Shaping a minibinder against a bacterial AMP-binding protein

A phenylalanine sits on a strand of this bacterial AMP-binding protein, offering its flat aromatic ring to a binder. Around it lies a largely hydrophobic site, with charged residues along the rim.

The target sequence: IIIQKNDERLEKMICHIDDFLQKSVKKFPQKMLFKEMGGASITYKEFDDLSQKVASKLLNTLTPTFTQSPILIILPKSINTLISFFGVAKSGNFYTLLDEKMPLERIEKIIKVLKPKAFITSKSLNLKLDLPTLYTEDFESYERDEEALTKARL

The starting 90-residue minibinder: SSAKVMMFDFHFAFLQMMAKKIAKKLNKEDALIAIEVMKEAVEMLVDIFAEIKEGGDEDVDEDDLKEIEKAIDKMKKLVDRLAKKYEKDN

The two are predicted to dock like this:
């Protein structure tokens, strides 16, 4: 749907995607949104809540906070990767997803060019980069910051 | 709409934002690295599209599939145009 709106500003387009999610959460919060082949699943409500926590964490990662900035993501295909996408979007930022098997030297070259403000990954990948880092294993522990989320949408 | 379609839409939107940053004049070396990242992202869009077709999502009809395919083709052409622009500079 959004891909047909080439003339809209990208910021508005990202907000429209999140608005569709929030409308669905209000209508059927307990409906399954995603399911992994391994049996893990997540409802609309759970997904939206976790993505808000990730966005809040990103917004509180540096002082002053950053928006309209690249966030590096290195994760396998998973529900956590999708949560990360929406978390980045809700924080007013954008992401670049790199293959988890990419050589470190190439990752470092990409970082020098793109200058991402933060890095989202899993502890299981054992990737250490000189960036503020969010781990998927910590997502549920993050605190929602409603004021930061509201400010990021303005 | 389906989870895979939402994933496609987000990935497509972020790829467009990357293309805008490249258009704002990077030096040749930096632009070529960013274009390489964009080429990998286009392949991811292709993979997501294949999953959408295989999944048989009730919310995705034949017209939607055609629009997705057109969007991927437009992005491939954009990335190719950017690559030619920076690879041909002396």
């Amino acid at each position: 749907i959004i891909i047909q709106k080439n003339d809209e500003r990208l910021e508005k387009m990202i907000c429209h995607i999140d608005d569709f999610l929030q409308k669905s959460v209000k209508k059927f919060p307990q409906k399954m949104l995603f399911k992994e082949m391994g049996g893990a699943s997540i409802t609309y409500k759970e997904f939206d809540d976790l993505s808000q926590k990730v966005a809040s964490k990103l917004l509180n990662t540096l002082t002053p906070t950053f928006t309209q900035s690249p966030i590096l993501i290195i994760l396998p295909k998973s529900i956590n990767t999708l949560i990360s996408f929406f978390g980045v979007a809700k924080s007013g930022n954008f992401y670049t997803l790199l293959d988890e098997k990419m050589p470190l030297e190439r990752i470092e070259k990409i970082i020098k060019v793109l200058k991402p403000k933060a890095f989202i990954t899993s502890k299981s990948l054992n990737l250490k980069l000189d960036l503020p880092t969010l781990y998927t294993e910590d997502f549920e522990s993050y605190e929602r910051d409603e004021e930061a989320l509201t400010k990021a949408r303005l | 709409s389906s989870a895979k379609v939402m994933m496609f839409d987000f990935h497509f939107a972020f790829l467009q934002m990357m293309a805008k940053k490249i258009a704002k004049k990077l030096n040749k070396e930096d632009a070529l690295i960013a274009i390489e990242v964009m080429k990998e992202a286009v392949e991811m869009l292709v993979d997501i599209f294949a999953e959408i077709k295989e999944g048989g999502d009730e919310d995705v009809d034949e017209d939607d599939l055609k629009e997705i395919e057109k969007a991927i083709d437009k992005m491939k052409k954009l990335v190719d145009r950017l690559a030619k622009k920076y690879e041909k500079d002396n």

Every structure and binding effect described here comes from computation rather than measurement. At the start, the binder's first helix runs past that ring, target Phe94, and its neighbor Tyr95. The second helix forms salt bridges with target Arg106 and Lys77. Each variant carries substitutions in the binder and is compared with the baseline, the best design so far.

The p.Ala3Trp/p.Asp30Tyr/p.Glu36Asp change seems to hurt predicted binding. In the baseline, binder Ala3 rests on target Phe34, Asp30 on target Val113, and Glu36 pairs with target Arg106. The variant has no reliable pose. Two bulky rings or a shortened acid could each be responsible.

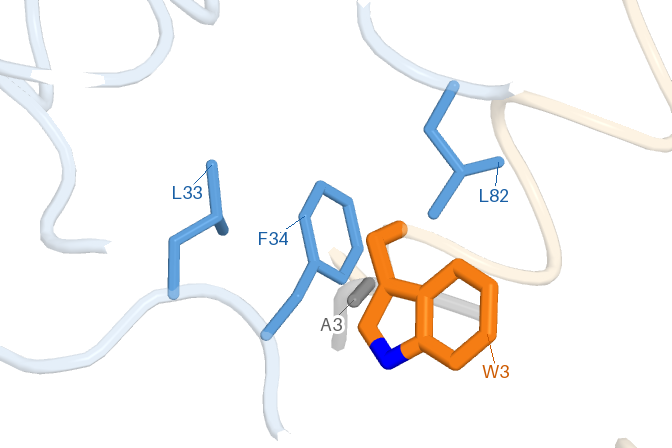
The p.Ala3Trp substitution, with the old side chain gray, the new one orange, and target Leu33, Phe34 and Leu82 blue. Dashes in these pictures mark polar contacts in a single prediction; the text counts only contacts that most of the models share.

For p.Met18Ile, predicted affinity declines from the baseline. Binder Met18, in the first helix, lies against target Leu114, and with isoleucine the binder cannot be placed confidently. A shorter, branched side chain may lack methionine's reach.

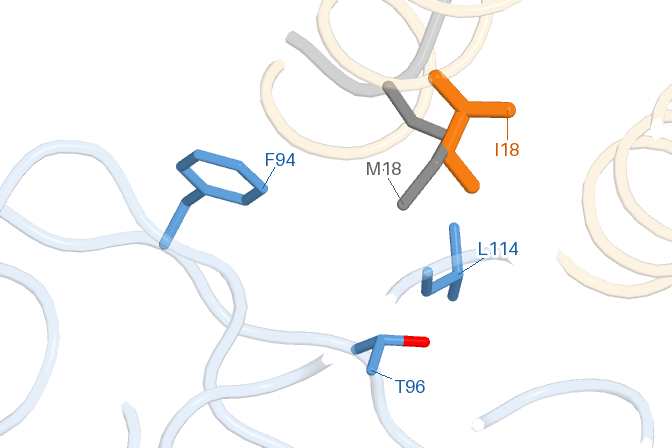
The p.Met18Ile substitution beside target Phe94, Thr96 and Leu114.

What happens to predicted binding with p.Glu51Ala is that it goes down. Binder Glu51, in the second helix, forms a salt bridge with target Lys77, which alanine cannot do. No dependable pose emerges, but the missing charge is a likely cause.

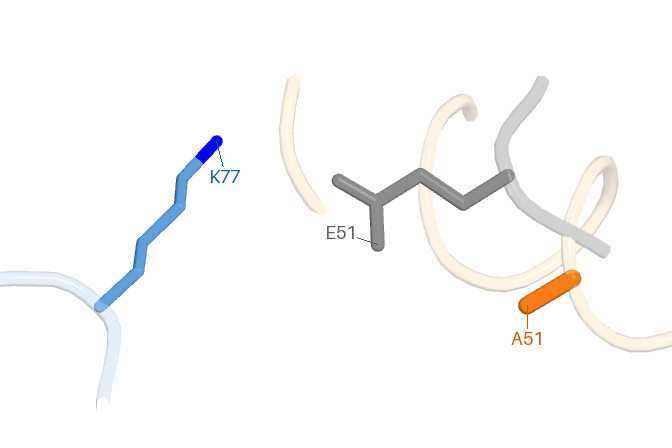
The p.Glu51Ala substitution beside target Lys77.

The computed effect of p.Lys21Tyr on binding is strongly favorable. Binder Lys21, in the first helix, leans only on target Phe94. Tyrosine keeps that contact, adds target Pro70 and hydrogen-bonds to the backbone of target Leu114. A ring tipped with a hydroxyl appears to suit this mix of nonpolar surface and polar backbone. Binder Met18 also gains target Phe94, while binder Ile33 loses target Ile110. This variant becomes the baseline.

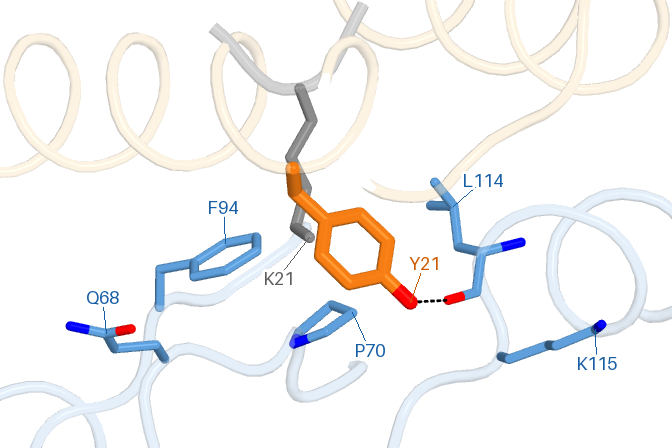
The p.Lys21Tyr substitution among target Pro70, Phe94 and Leu114.

When you put p.Asp9Val into the binder, predicted affinity holds. This first-helix position trades contact with target Ile3 for target Met13 and Ile17, apparently an even exchange. The baseline keeps Asp9.

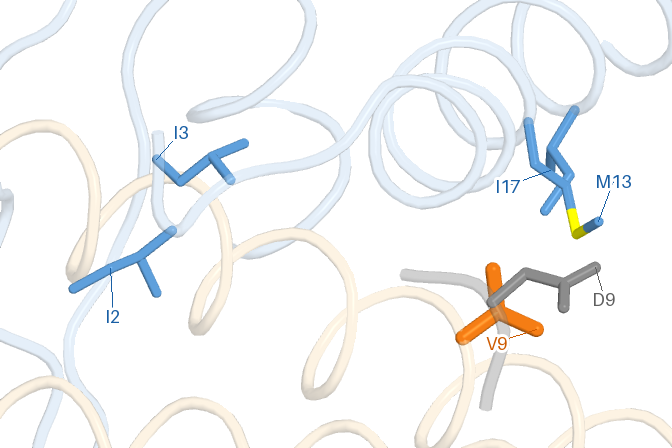
The p.Asp9Val substitution near target Ile3, Met13 and Ile17.

The p.Asp9Ile change seems to do nothing to modelled binding. Isoleucine makes the same trade as valine, and binder Lys20 gains a salt bridge with target Asp7. The new contacts bring no clear advantage, so the substitution is not kept.

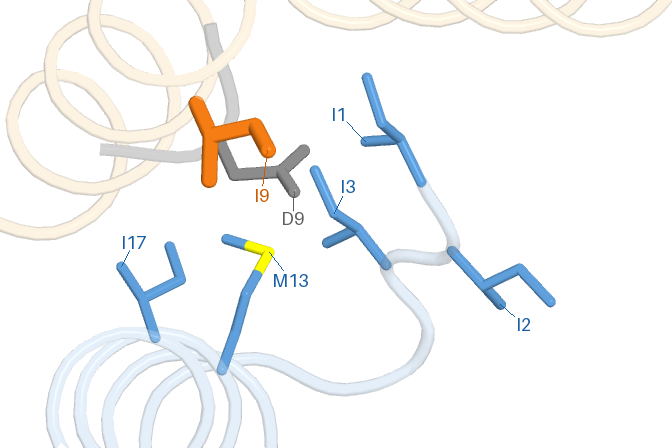
The p.Asp9Ile substitution near target Ile3, Met13 and Ile17.

For p.Tyr21Met, expected affinity declines sharply, and the pose becomes uncertain. Methionine is hydrophobic, but it has no ring to lay against target Pro70 and Phe94 and no hydroxyl for the backbone of target Leu114. Greasiness alone is apparently not enough here.

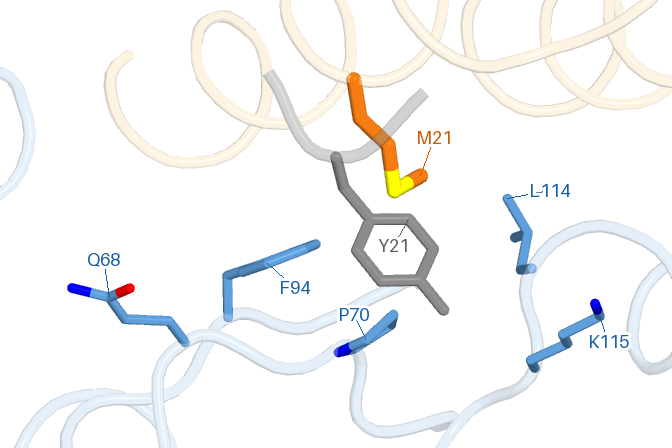
The p.Tyr21Met substitution among target Pro70, Phe94 and Leu114.

With p.Ile48Leu, predicted binding goes up a great deal. Binder Ile48, in the second helix, makes no consistent contact, whereas leucine reaches target Lys77, Thr81, Leu82 and Phe85. Moving the branch one carbon outward probably helps it fit this patch. The binder also shifts, bringing its Met6, Met7 and Met44 onto target Phe20, Phe86 and Leu98, respectively, while its Phe14 leaves target Ile14. This is the new baseline.

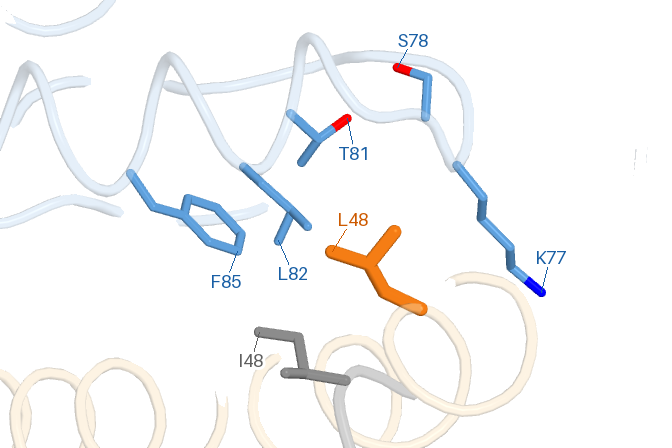
The p.Ile48Leu substitution near target Lys77, Thr81, Leu82 and Phe85, with the old binder laid onto the new pose.

The predicted effect of p.Phe49Pro on binding is unfavorable. Binder Phe49 touches target Leu82, but proline has no lasting contact, and neighboring binder Leu48 loses target Thr81 and Phe85. Proline cannot donate a backbone hydrogen bond, so it may distort this stretch of the second helix.

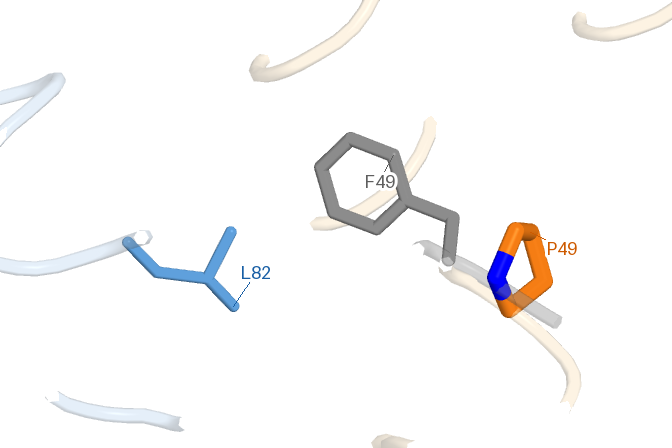
The p.Phe49Pro substitution beside target Leu82.

Put p.Phe49Leu into the binder and computed affinity stays about level. Leucine preserves the contact with target Leu82, suggesting that a helix-friendly hydrophobe is sufficient. The salt bridge from binder Asp57 to target Lys35 disappears with both leucine and proline, so it is unlikely to explain proline's penalty. The baseline retains Phe49.

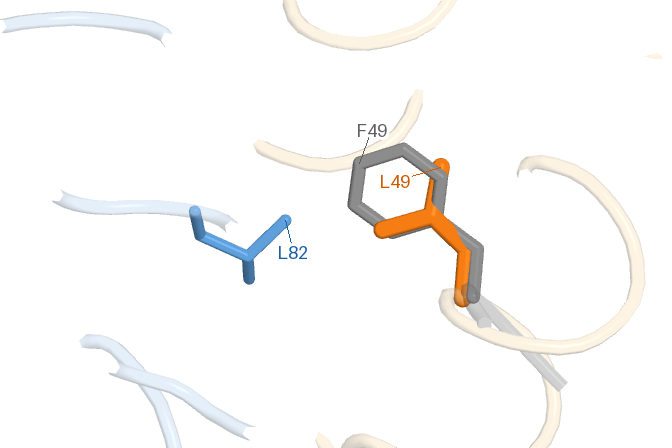
The p.Phe49Leu substitution beside target Leu82.

The p.Ala13Tyr/p.Met17Gly/p.Leu26Tyr change seems to hurt predicted binding badly. Beforehand, binder Ala13 grazes target Met13, binder Met17 lies against target Leu10, Gln68 and Phe94, and the binder's loop residue Leu26 meets target Val113. No trustworthy pose remains. Glycine may loosen the first helix and the tyrosines may crowd the interface, but their effects cannot be separated.

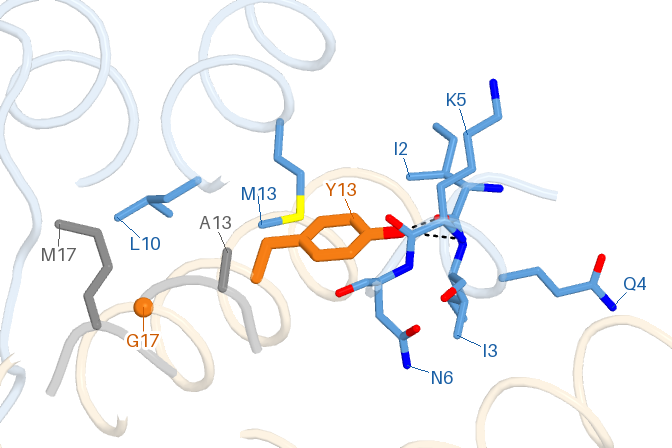
The p.Ala13Tyr/p.Met17Gly substitutions near target Ile3, Leu10 and Met13.

For p.Phe14Tyr, modelled affinity falls far below the baseline. Binder Phe14, in the first helix, nestles against target Ala89, Phe94 and Tyr95. Tyrosine keeps these, adds target Ile14 and hydrogen-bonds to the backbone of target Phe85 and Ala89. Yet the pose shifts, and binder Met6, Met7 and Met44 lose target Ile17, Phe86 and Leu98, respectively. Making room for the hydroxyl may cost more than its bonds repay.

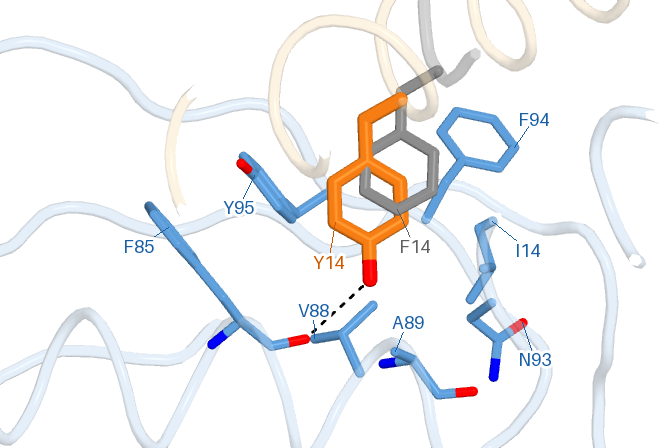
The p.Phe14Tyr substitution among target Phe85, Ala89, Phe94 and Tyr95.

With p.Ser1Val/p.Asp9Glu/p.Asp57Gln, predicted binding goes down steeply. Binder position 1 only brushes target Phe20 either way, position 9 moves from skimming target Met13 to touching Ile3, and loop position 57 loses its salt bridge to target Lys35. The binder shifts, and its methionines give up target Phe20, Phe86 and Leu98. That lost packing may matter, though no single substitution can be blamed.

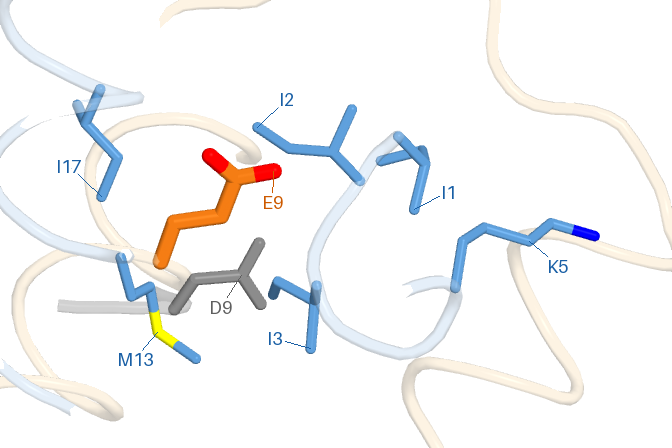
The p.Asp9Glu substitution near target Ile3, Met13 and Ile17.

The computed effect of p.Phe14Asn/p.Ala41Met/p.Leu48Asp on binding is favorable. Binder Asn14 gives up target Ala89 but stays against Phe94 and Tyr95, hydrogen-bonding to the latter's backbone. In the second helix, where binder Ala41 hardly reaches target Leu97, methionine spans target Tyr95, Thr96 and Leu97. Binder Asp48 exchanges leucine's packing for a salt bridge with target Lys77. The pose shifts, gaining some contacts and losing others. Each new side chain looks chemically suited to its partners, but the credit belongs to the set, which is carried forward as the baseline.

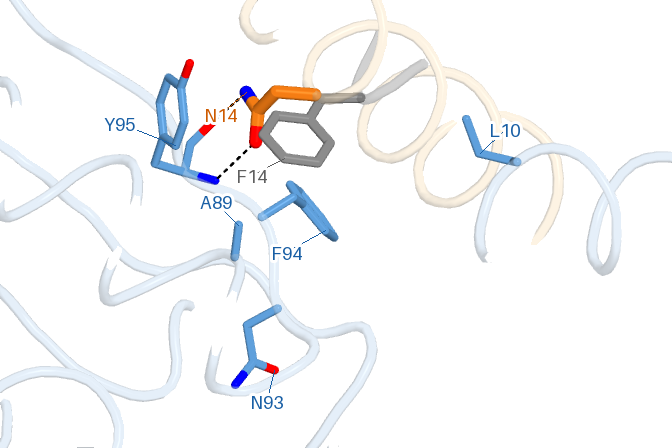
The p.Phe14Asn substitution among target Ala89, Phe94 and Tyr95.

When you put p.Phe10Trp/p.Lys20His/p.Ile33Val into the binder, expected affinity holds. Binder Trp10 swaps target Phe85 and Tyr95 for Ile14 and Asp18. Binder His20 replaces the salt bridge to target Asp7 with a hydrogen bond, and binder Val33 still meets target Val113. These effects may be small or may cancel, and the baseline is unchanged.

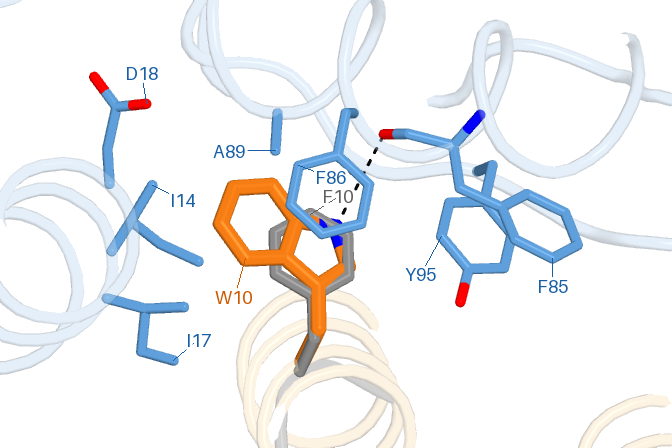
The p.Phe10Trp substitution among target Ile14, Ile17, Phe86 and Ala89.

The p.Met17Ser change seems to leave predicted binding where it is. Serine loses methionine's contact with target Ile14 but keeps target Phe94, so a long side chain appears dispensable here in this baseline. The substitution is not kept.

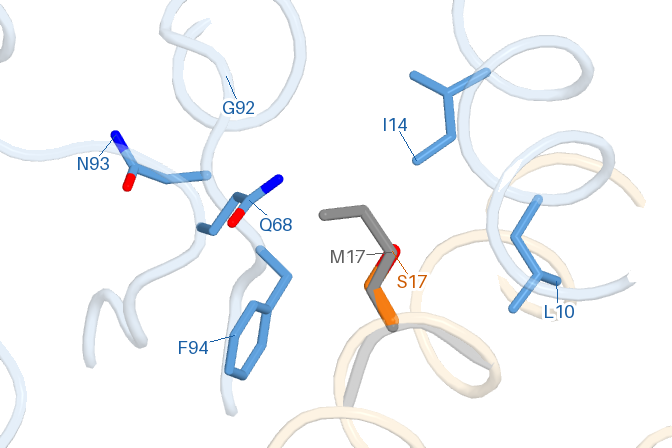
The p.Met17Ser substitution near target Leu10, Ile14 and Phe94.

The best design overall differs from the start by p.Phe14Asn/p.Lys21Tyr/p.Ala41Met/p.Ile48Asp. It is predicted to bind far better, with a confidently modelled interface.

Its sequence: SSAKVMMFDFHFANLQMMAKYIAKKLNKEDALIAIEVMKEMVEMLVDDFAEIKEGGDEDVDEDDLKEIEKAIDKMKKLVDRLAKKYEKDN

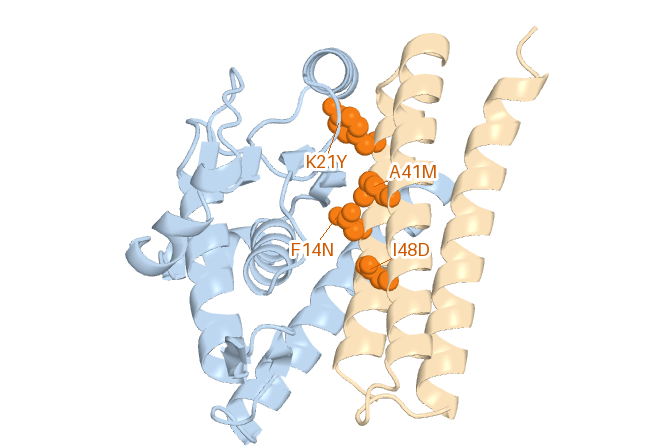
The final complex, with the target pale blue, the binder pale orange and side chains that differ from the start as orange spheres.

The predictions favor a binder that covers target Phe94 and Tyr95 and hydrogen-bonds to nearby backbone. The clearest preference is tyrosine at binder position 21, well ahead of lysine or methionine. Methionine at 18 and glutamate at 51, facing target Lys77, are worth keeping. At binder position 48, they favor a side chain that engages the target: leucine through packing, or aspartate through charge when accompanied by asparagine at 14 and methionine at 41.

There is more freedom at binder position 9, which accepts valine or isoleucine, at 17, which accepts serine, and at 49, which accepts leucine. The predictions argue against isoleucine at 18, proline at 49 and tyrosine at 14, where added hydrogen bonds come with lost packing elsewhere.